# Mutating a nanobody against phosphoribosylpyrophosphate synthetase

Target, a phosphoribosylpyrophosphate synthetase sequence from Bacteroidota, possibly a single domain: MEYPETTLSETLNLLRKEGYLYDFNLRENLLHCSHNGEAFGPEDLVIDRVFRFEGDSNPDDAAVLYAISSPKVGLKGVLVDGFGISSNEDQHTWLAQVQKA

Starting binder, a nanobody (VHH): QVQLVETGGGSVQAGDSLTLSCAASERTDSGFIMGWYRQVPGKEREPVAALIPATGVTNYADSVEGRFTISRDNAKNTMYLRMSSLKPEDTAVYYCAALMLGDSGKLKRYWGQGTQVTVSS

Backbone model:
């Protein structure tokens, strides 16, 4: 777990330079790539890095940025969580199935 | 302290469209996550739609996917929720919210006051 001293935008800029060019969202039990419409199951992915942005007075206000790669397809991208569209438990459970680097 | 003000709520019939607006008192382009929640009396607030300003990525609750669209106008500091094909079960108080970096370097979630949407069959 990494705790950056910088903003989400600065962290994303660094990851872009490392080749994490795509943006993901988790819906319907698949990780969707917003740029090309591809969707991935957890078995197709690797979580490379995790960045946590802590909440100030409410721990539920935290946000997490995941750097994720698909070795089979050669895609690298990011997933941002912190709004509860998938509940934190549902997203955490889904991401727990993903291999960590 | 950012203040959020929702407008655009009202009463409509099933199948109608309605667009909600959320004006922010300060710039939100450095915000982490912005979006809309809704609450039916006696139930917990549930997330409806989210937008990540830094990437433009949007996410939607399953119940609204394909019917609702979240967007943002950076120049006007305003977020929108376009709701189409409205159903009676979409009846709720709708809240906009922004998760932003506070003075401590940690995140704080800010809420609007809510706007009522009522959908009649």
């Amino acid at each position: 777990m990494e705790y950056p001293e910088t903003t989400l935008s600065e962290t994303l800029n660094l990851l872009r330079k490392e080749g994490y060019l795509y943006d993901f969202n988790l819906r319907e039990n698949l990780l969707h790539c917003s740029h090309n419409g591809e969707a991935f199951g957890p078995e197709d992915l690797v979580i490379d890095r995790v960045f946590r942005f802590e909440g100030d007075s409410n721990p539920d206000d935290a946000a997490v940025l995941y750097a994720i790669s698909s070795p089979k397809v050669g895609l690298k991208g990011v997933l941002v969580d912190g709004f509860g569209i998938s509940s934190n438990e549902d997203q955490h459970t889904w991401l727990a199935q993903v291999q960590k680097a | 302290q950012v203040q959020l003000v929702e407008t655009g709520g009202g009463s409509v019939q099933a199948g109608d469209s309605l667009t909600l607006s959320c004006a922010a008192s300060e710039r939100t382009d450095s915000g982490f996550i912005m979006g809309w929640y809704r609450q039916v009396p006696g139930k917990e607030r549930e997330p409806v739609a989210a937008l990540i300003p830094a990437t433009g990525v949007t996410n939607y609750a399953d119940s609204v996917e394909g019917r609702f669209t979240i967007s943002r106008d950076n120049a006007k500091n305003t977020m929108y929720l376009r709701m189409s094909s409205l159903k009676p079960e979409d009846t709720a108080v709708y809240y906009c919210a922004a998760l932003m970096l506070g003075d401590s370097g940690k995140l704080k979630r800010y809420w609007g006051q809510g706007t009522q949407v009522t959908v009649s069959s």

Residues are numbered sequentially along each chain, without an antibody numbering scheme. Every structure and effect on binding described here came from a prediction model, and none was measured.

The site combined a hydrophobic surface, including the target's Leu8, Phe53, Ala63, Val80 and Phe83, with polar edges. One edge was a strand carrying Asp23 and Asn25, which faced the binder's CDR2 loop. The other was an acidic stretch from Glu54 to Asp61, which faced CDR3. The binder's CDR1 and framework residues Tyr37 and Pro47 lay against the segment around target Phe83.

All mutations were in the binder. Each design was built on and compared with the best so far, called the incumbent.

## Phe32 to Val and Leu107 to Phe

Mutating Phe32 to Val and Leu107 to Phe was computed to be unfavorable. Phe32 in CDR1 had rested on the target's Leu8, Phe53 and Ala63. Leu107 in CDR3 shared the last two partners, and its backbone hydrogen-bonded to that of target Glu54 and Asp56. The mutant could not be placed reliably, so its contacts were unknown. Shrinking one side chain while enlarging the other may have spoiled their shared fit.

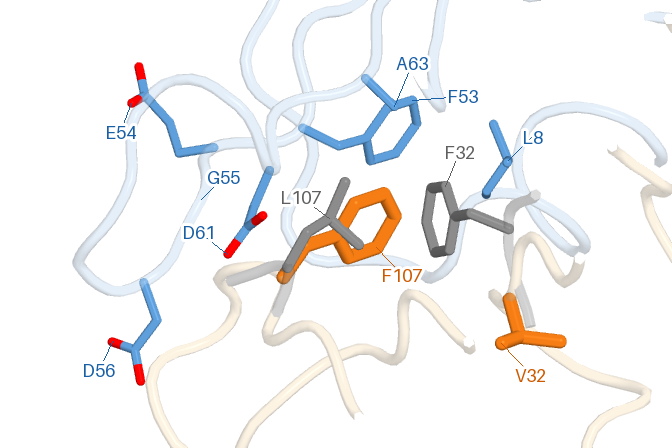
Phe32 to Val and Leu107 to Phe near target Leu8, Phe53 and Ala63, with old side chains gray, new ones orange and target residues blue. Here and below, any dashes link polar atoms that lie close in one sampled model; the text counts only contacts that most of the models share.

## Thr28 to Ser

Changing Thr28 to Ser was computed to be neutral. Neither side chain at this CDR1 position made lasting contact with the target, so removing a methyl group presumably had little to disturb. The starting design remained the incumbent.

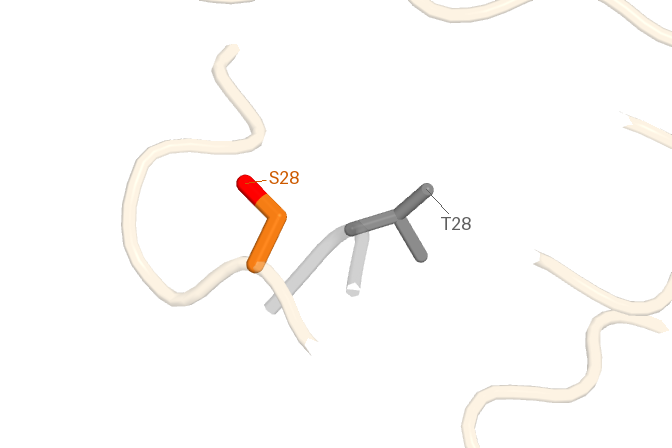
Thr28 to Ser, with no target residue near enough to be drawn.

## Met34 to Ile and Val57 to Tyr

Met34 to Ile with Val57 to Tyr gave an unfavorable prediction. CDR1 position 34 only grazed target Phe83, before and after. In CDR2, Tyr57 kept valine's contact with target Asp23 and added hydrogen bonds to Asn25 and the Phe24 backbone. The binder also gained contacts with target Thr7, Ser9 and Leu12, while its Thr55 left Asp23. These mostly added contacts did not explain the result, and the pair was dropped.

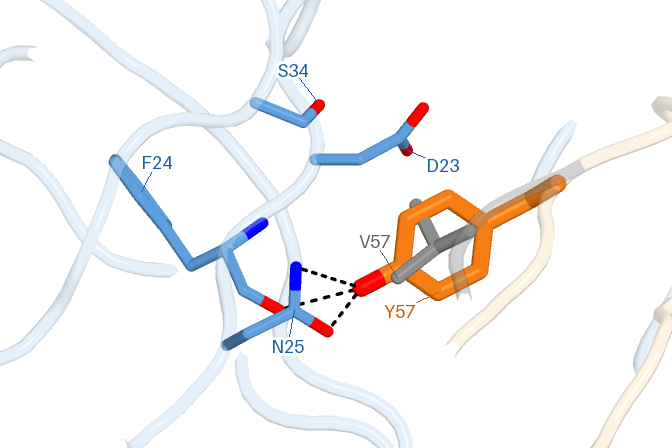
Val57 to Tyr beside target Asp23, Phe24, Asn25 and Ser34.

## Asn59 to Tyr and Leu99 to Phe

The combination of Asn59 to Tyr and Leu99 to Phe was computed to be unfavorable. Asn59 in CDR2 had hydrogen-bonded to target Asn25 and touched Ile85, while Leu99 in CDR3 lay against target Asp61. The model found no dependable arrangement for the mutant complex. Either aromatic ring might have been too bulky, and neither was kept.

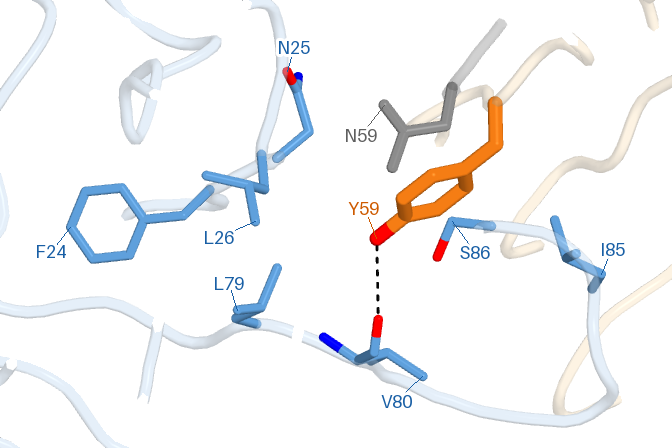
Asn59 to Tyr among target Asn25, Val80 and Ile85.

## Phe32 to Arg and Arg109 to Ser

Phe32 to Arg together with Arg109 to Ser was predicted to be strongly unfavorable. Arg109 in CDR3 had formed a salt bridge with target Asp61 and a hydrogen bond to the Gly82 backbone. Serine is too short and uncharged to do the same job, and Arg32 put a charge where a ring had met hydrophobic residues. With no trustworthy model of the complex, both remained plausible causes.

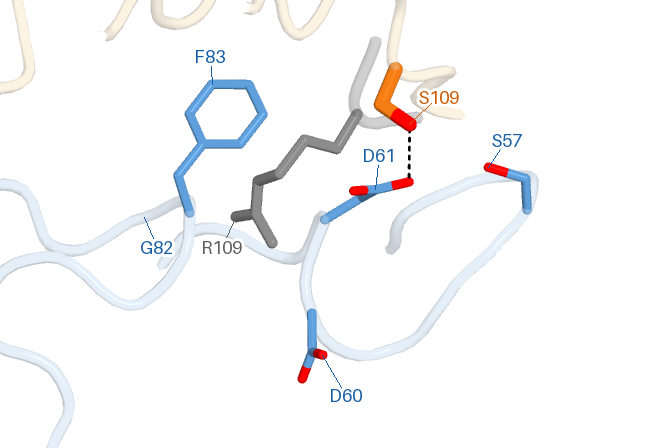
Arg109 to Ser near target Asp60, Asp61 and Gly82.

## Thr55 to Pro and Leu99 to Phe

For Thr55 to Pro with Leu99 to Phe, the computed effect was also strongly unfavorable. Thr55 had touched target Asp23, and Leu99 had touched Asp61, but the mutant's position on the target was uncertain. Proline restricts the backbone and could have distorted CDR2. Phe99 had now appeared in two unfavorable designs, though never alone.

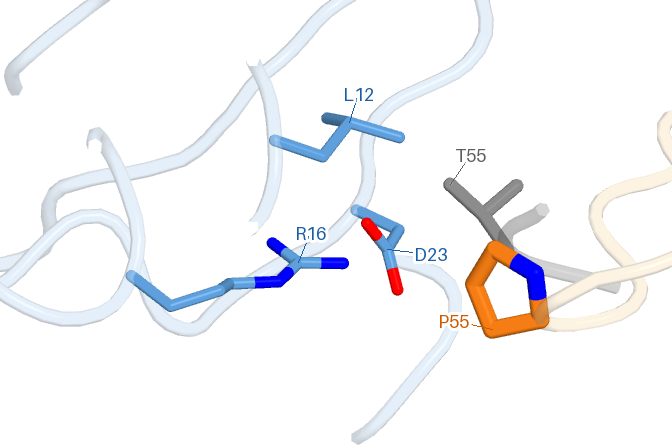
Thr55 to Pro near target Leu12, Arg16 and Asp23, with the variant laid onto the earlier design's pose.

## Ile52 to Thr and Ala54 to Leu

Ile52 to Thr and Ala54 to Leu, both in CDR2, left the prediction essentially unchanged. Thr52 preserved isoleucine's contact with target Val80. Leu54 settled against the target's helical Leu8, Ser9 and Leu12, which alanine had only skimmed. Either both mutations mattered little or their effects cancelled, and the starting design stayed in place.

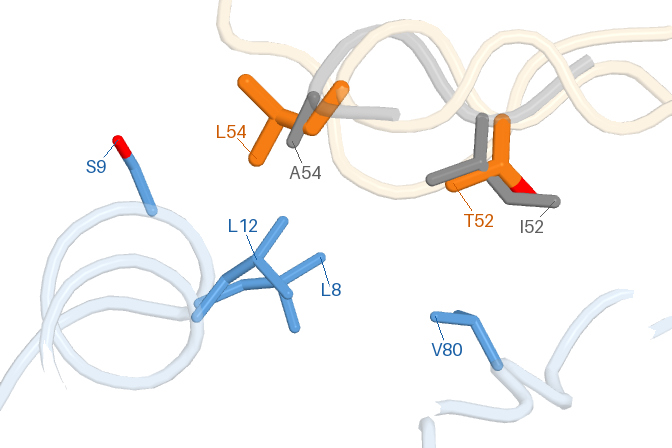
Ile52 to Thr and Ala54 to Leu with target Leu8, Ser9, Leu12 and Val80.

## Phe32 to Glu and Leu101 to Thr

Mutating Phe32 to Glu and Leu101 to Thr was computed to be favorable. Glu32 gave up the ring's contacts with target Phe53 and Ala63 but stayed against Leu8 and hydrogen-bonded to both the side chain and backbone of Ser9. Backbone NH groups near the start of a helix often lack partners, which could make this a good place for a carboxylate.

In CDR3, Thr101 sat against target Thr7, which leucine had hardly reached. The binder's Ala54 also met Ser9, while its Thr55 lost Asp23. Neither mutation could be credited alone, and both entered the new incumbent.

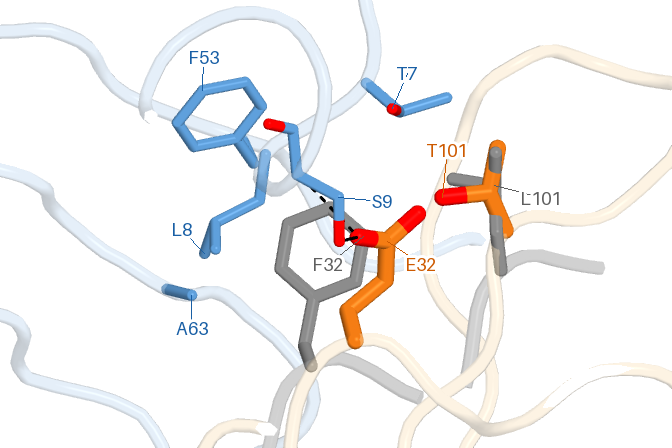
Phe32 to Glu and Leu101 to Thr beside target Thr7, Leu8, Ser9, Phe53 and Ala63.

## Leu99 to Lys and Thr101 to Leu

Leu99 to Lys, paired with the reversion of Thr101 to Leu, came out unfavorable in the calculation. Position 101 still touched target Thr7. Lys99 hydrogen-bonded to the backbone of target Asp60, Asp61, Ala62 and Gly82, but the binder's Arg109 lost its hydrogen bonds to Asp60, Asp61 and Gly82. The lysine seemed to compete for partners that arginine already served, although the reversion may also have contributed. Neither mutation was retained.

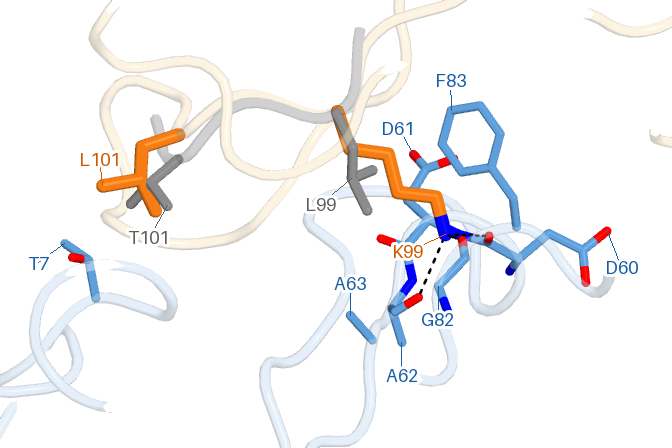
Leu99 to Lys and Thr101 to Leu near target Thr7, Asp60, Asp61, Ala62 and Gly82.

## Glu32 to Tyr and Asn59 to Leu

A large unfavorable change was computed for Glu32 to Tyr with Asn59 to Leu. Tyr32 held no persistent contact, giving up target Leu8 and Ser9, and the binder's Ala54 and Thr101 came away from the same region. Leu59 still touched target Asn25 but lost the hydrogen bond to it and the contact with Ile85. Removing polar anchors at two places probably outweighed a new hydrogen bond from binder Ser104 to target Asp56.

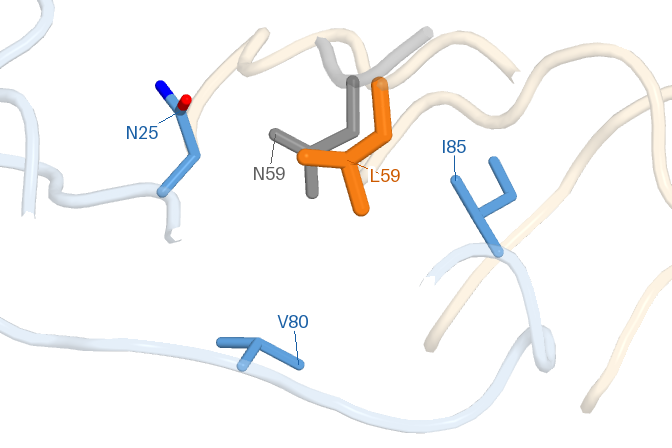
Asn59 to Leu beside target Asn25, Val80 and Ile85.

## Ile33 to Lys and Val57 to Glu

Ile33 to Lys with Val57 to Glu was predicted to be unfavorable. Ile33 in CDR1 had nestled against target Gly82 and Phe83, which lysine only brushed. The binder's Tyr37 lost its hydrogen bond to the Phe83 backbone, and Arg109 lost those to Asp60 and Gly82. Glu57 gained hydrogen bonds to target Asn25 and Ser34 but brought its negative charge close to Asp23. Looser packing and charge repulsion were both credible explanations.

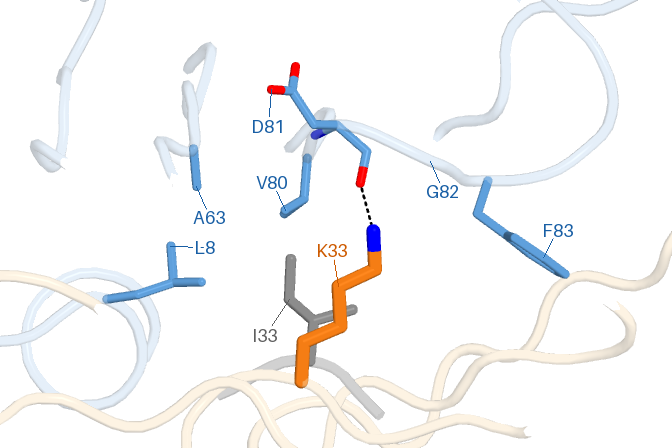
Ile33 to Lys near target Val80, Gly82 and Phe83.

## Ile52 to Leu

Replacing Ile52 with Leu made no appreciable computed difference. Both isomers contacted target Val80, as threonine had, suggesting that this position tolerated modest changes of shape. The incumbent kept Ile52.

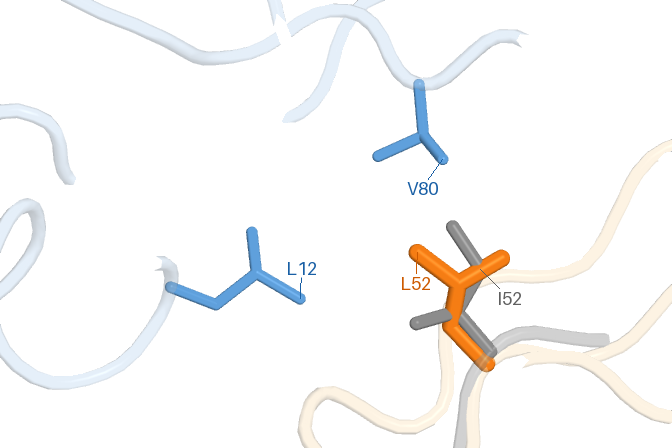
Ile52 to Leu with target Leu12 and Val80.

## Thr28 to Ser and Gly102 to Leu

Thr28 to Ser combined with Gly102 to Leu was computed to be favorable. Position 28 again stayed clear of the target. In CDR3, Leu102 reached target Asp56, where glycine had made no regular contact. Leucine may have added contact surface or reduced the loop's flexibility. Because Ser28 alone had been neutral in the starting design, Leu102 was the likelier cause. Both were carried forward.

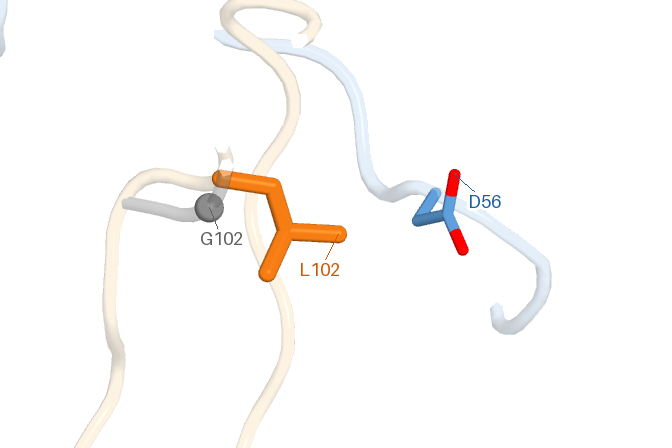
Gly102 to Leu beside target Asp56.

## Ile33 to Trp

On its own, Ile33 to Trp had an unfavorable computed effect. Tryptophan kept the contacts with target Gly82 and Phe83 and added Val80, so lost contacts could not account for the outcome. The large ring may have fitted this central position less comfortably than the compact isoleucine, which was retained.

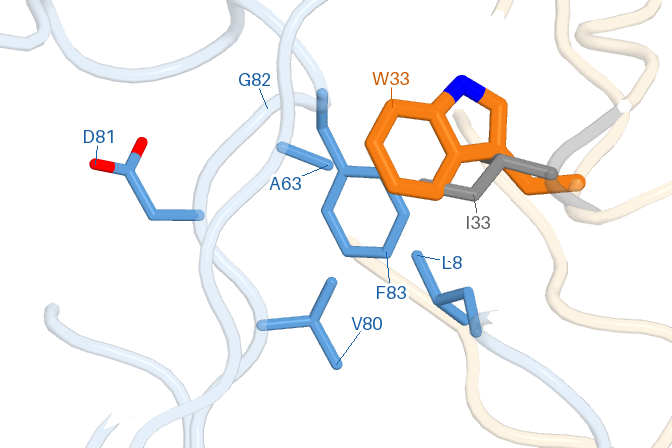
Ile33 to Trp among target Leu8, Ala63, Val80, Gly82 and Phe83.

## Leu107 to Phe and Lys108 to Arg

Leu107 to Phe with Lys108 to Arg was computed to be markedly unfavorable. Phe107 kept the backbone hydrogen bonds and the contacts with target Phe53 and Ala63, exchanging Ala62 for Leu8. Arg108 formed a salt bridge with target Asp56, whereas lysine had only grazed Asp61. Little in these contacts explained so large a drop. Both designs containing Phe107 had fared poorly, hinting at limited room, but each carried a second mutation.

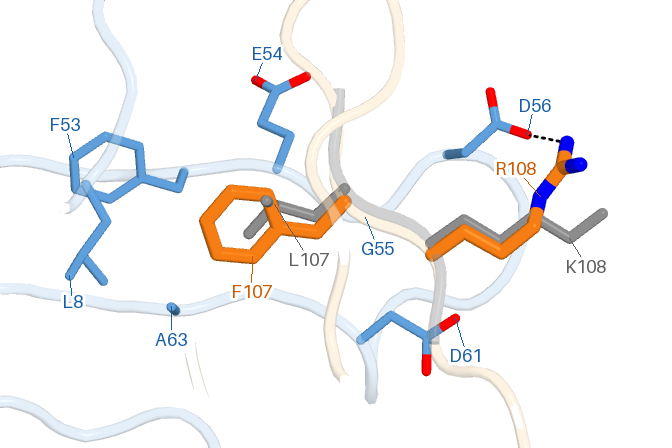
Leu107 to Phe and Lys108 to Arg near target Leu8, Phe53, Asp56, Asp61 and Ala63.

## Val57 to Asn

The single mutation Val57 to Asn was computed to be favorable. Asparagine stayed against target Asp23 and added hydrogen bonds to Asn25 and Ser34. Nearby, the backbone of binder Thr58 regained a hydrogen bond to target Asn25, Asn59 settled against that residue, and Ile33 recovered target Val80.

Tyrosine and glutamate at position 57 had also bonded to Asn25, in unfavorable double mutants. Asparagine may have succeeded by supplying such bonds without bulk or a negative charge beside Asp23. It joined the incumbent.

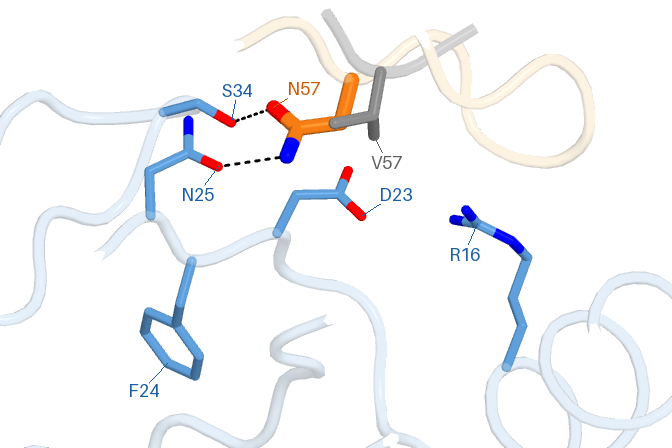
Val57 to Asn with target Asp23, Asn25 and Ser34.

## The resulting design

The best design carried Thr28 to Ser, Phe32 to Glu, Val57 to Asn, Leu101 to Thr and Gly102 to Leu. It was computed to be far more favorable than the start, with a confidently modelled interface.

Final sequence: QVQLVETGGGSVQAGDSLTLSCAASERSDSGEIMGWYRQVPGKEREPVAALIPATGNTNYADSVEGRFTISRDNAKNTMYLRMSSLKPEDTAVYYCAALMTLDSGKLKRYWGQGTQVTVSS

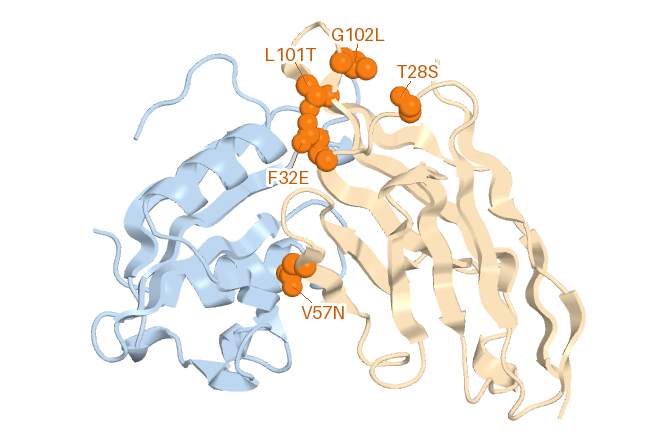
The whole final complex, with the target pale blue, the binder pale orange and side chains that differ from the start as orange spheres.

## What this target wants from a binder

At the hydrophobic center, the predictions favored keeping compact nonpolar side chains: binder Ile33 against target Val80, Gly82 and Phe83, and Leu107 against Phe53 and Ala63. The binder's Tyr37, Pro47 and Ala50 also supported the contact around target Phe83, but were never varied.

At the edges, the predictions favored well-placed polar groups. The clearest case was a small, neutral amide at binder position 57, facing target Asn25 and Ser34, with Asn59 retained nearby. Glu32 at target Ser9 and Thr101 at Thr7 were favored as a pair. Along the acidic stretch, the preferred design had Arg109 paired with target Asp61, Lys106 paired with Glu54, and leucines at 99 and 102 against Asp61 and Asp56. Binder positions 28 and 52 tolerated conservative changes.

The predictions argued against tryptophan at binder position 33. Less certainly, since the mutations came in pairs, they disfavored aromatic rings at 57, 59, 99 and 107, proline at 55, lysine at 33 or 99, an acid beside target Asp23, and the loss of Glu32 or Arg109. Added contacts alone were a poor guide, and the favored side chains appeared to be those that fitted the local space and charge without displacing their neighbors' interactions.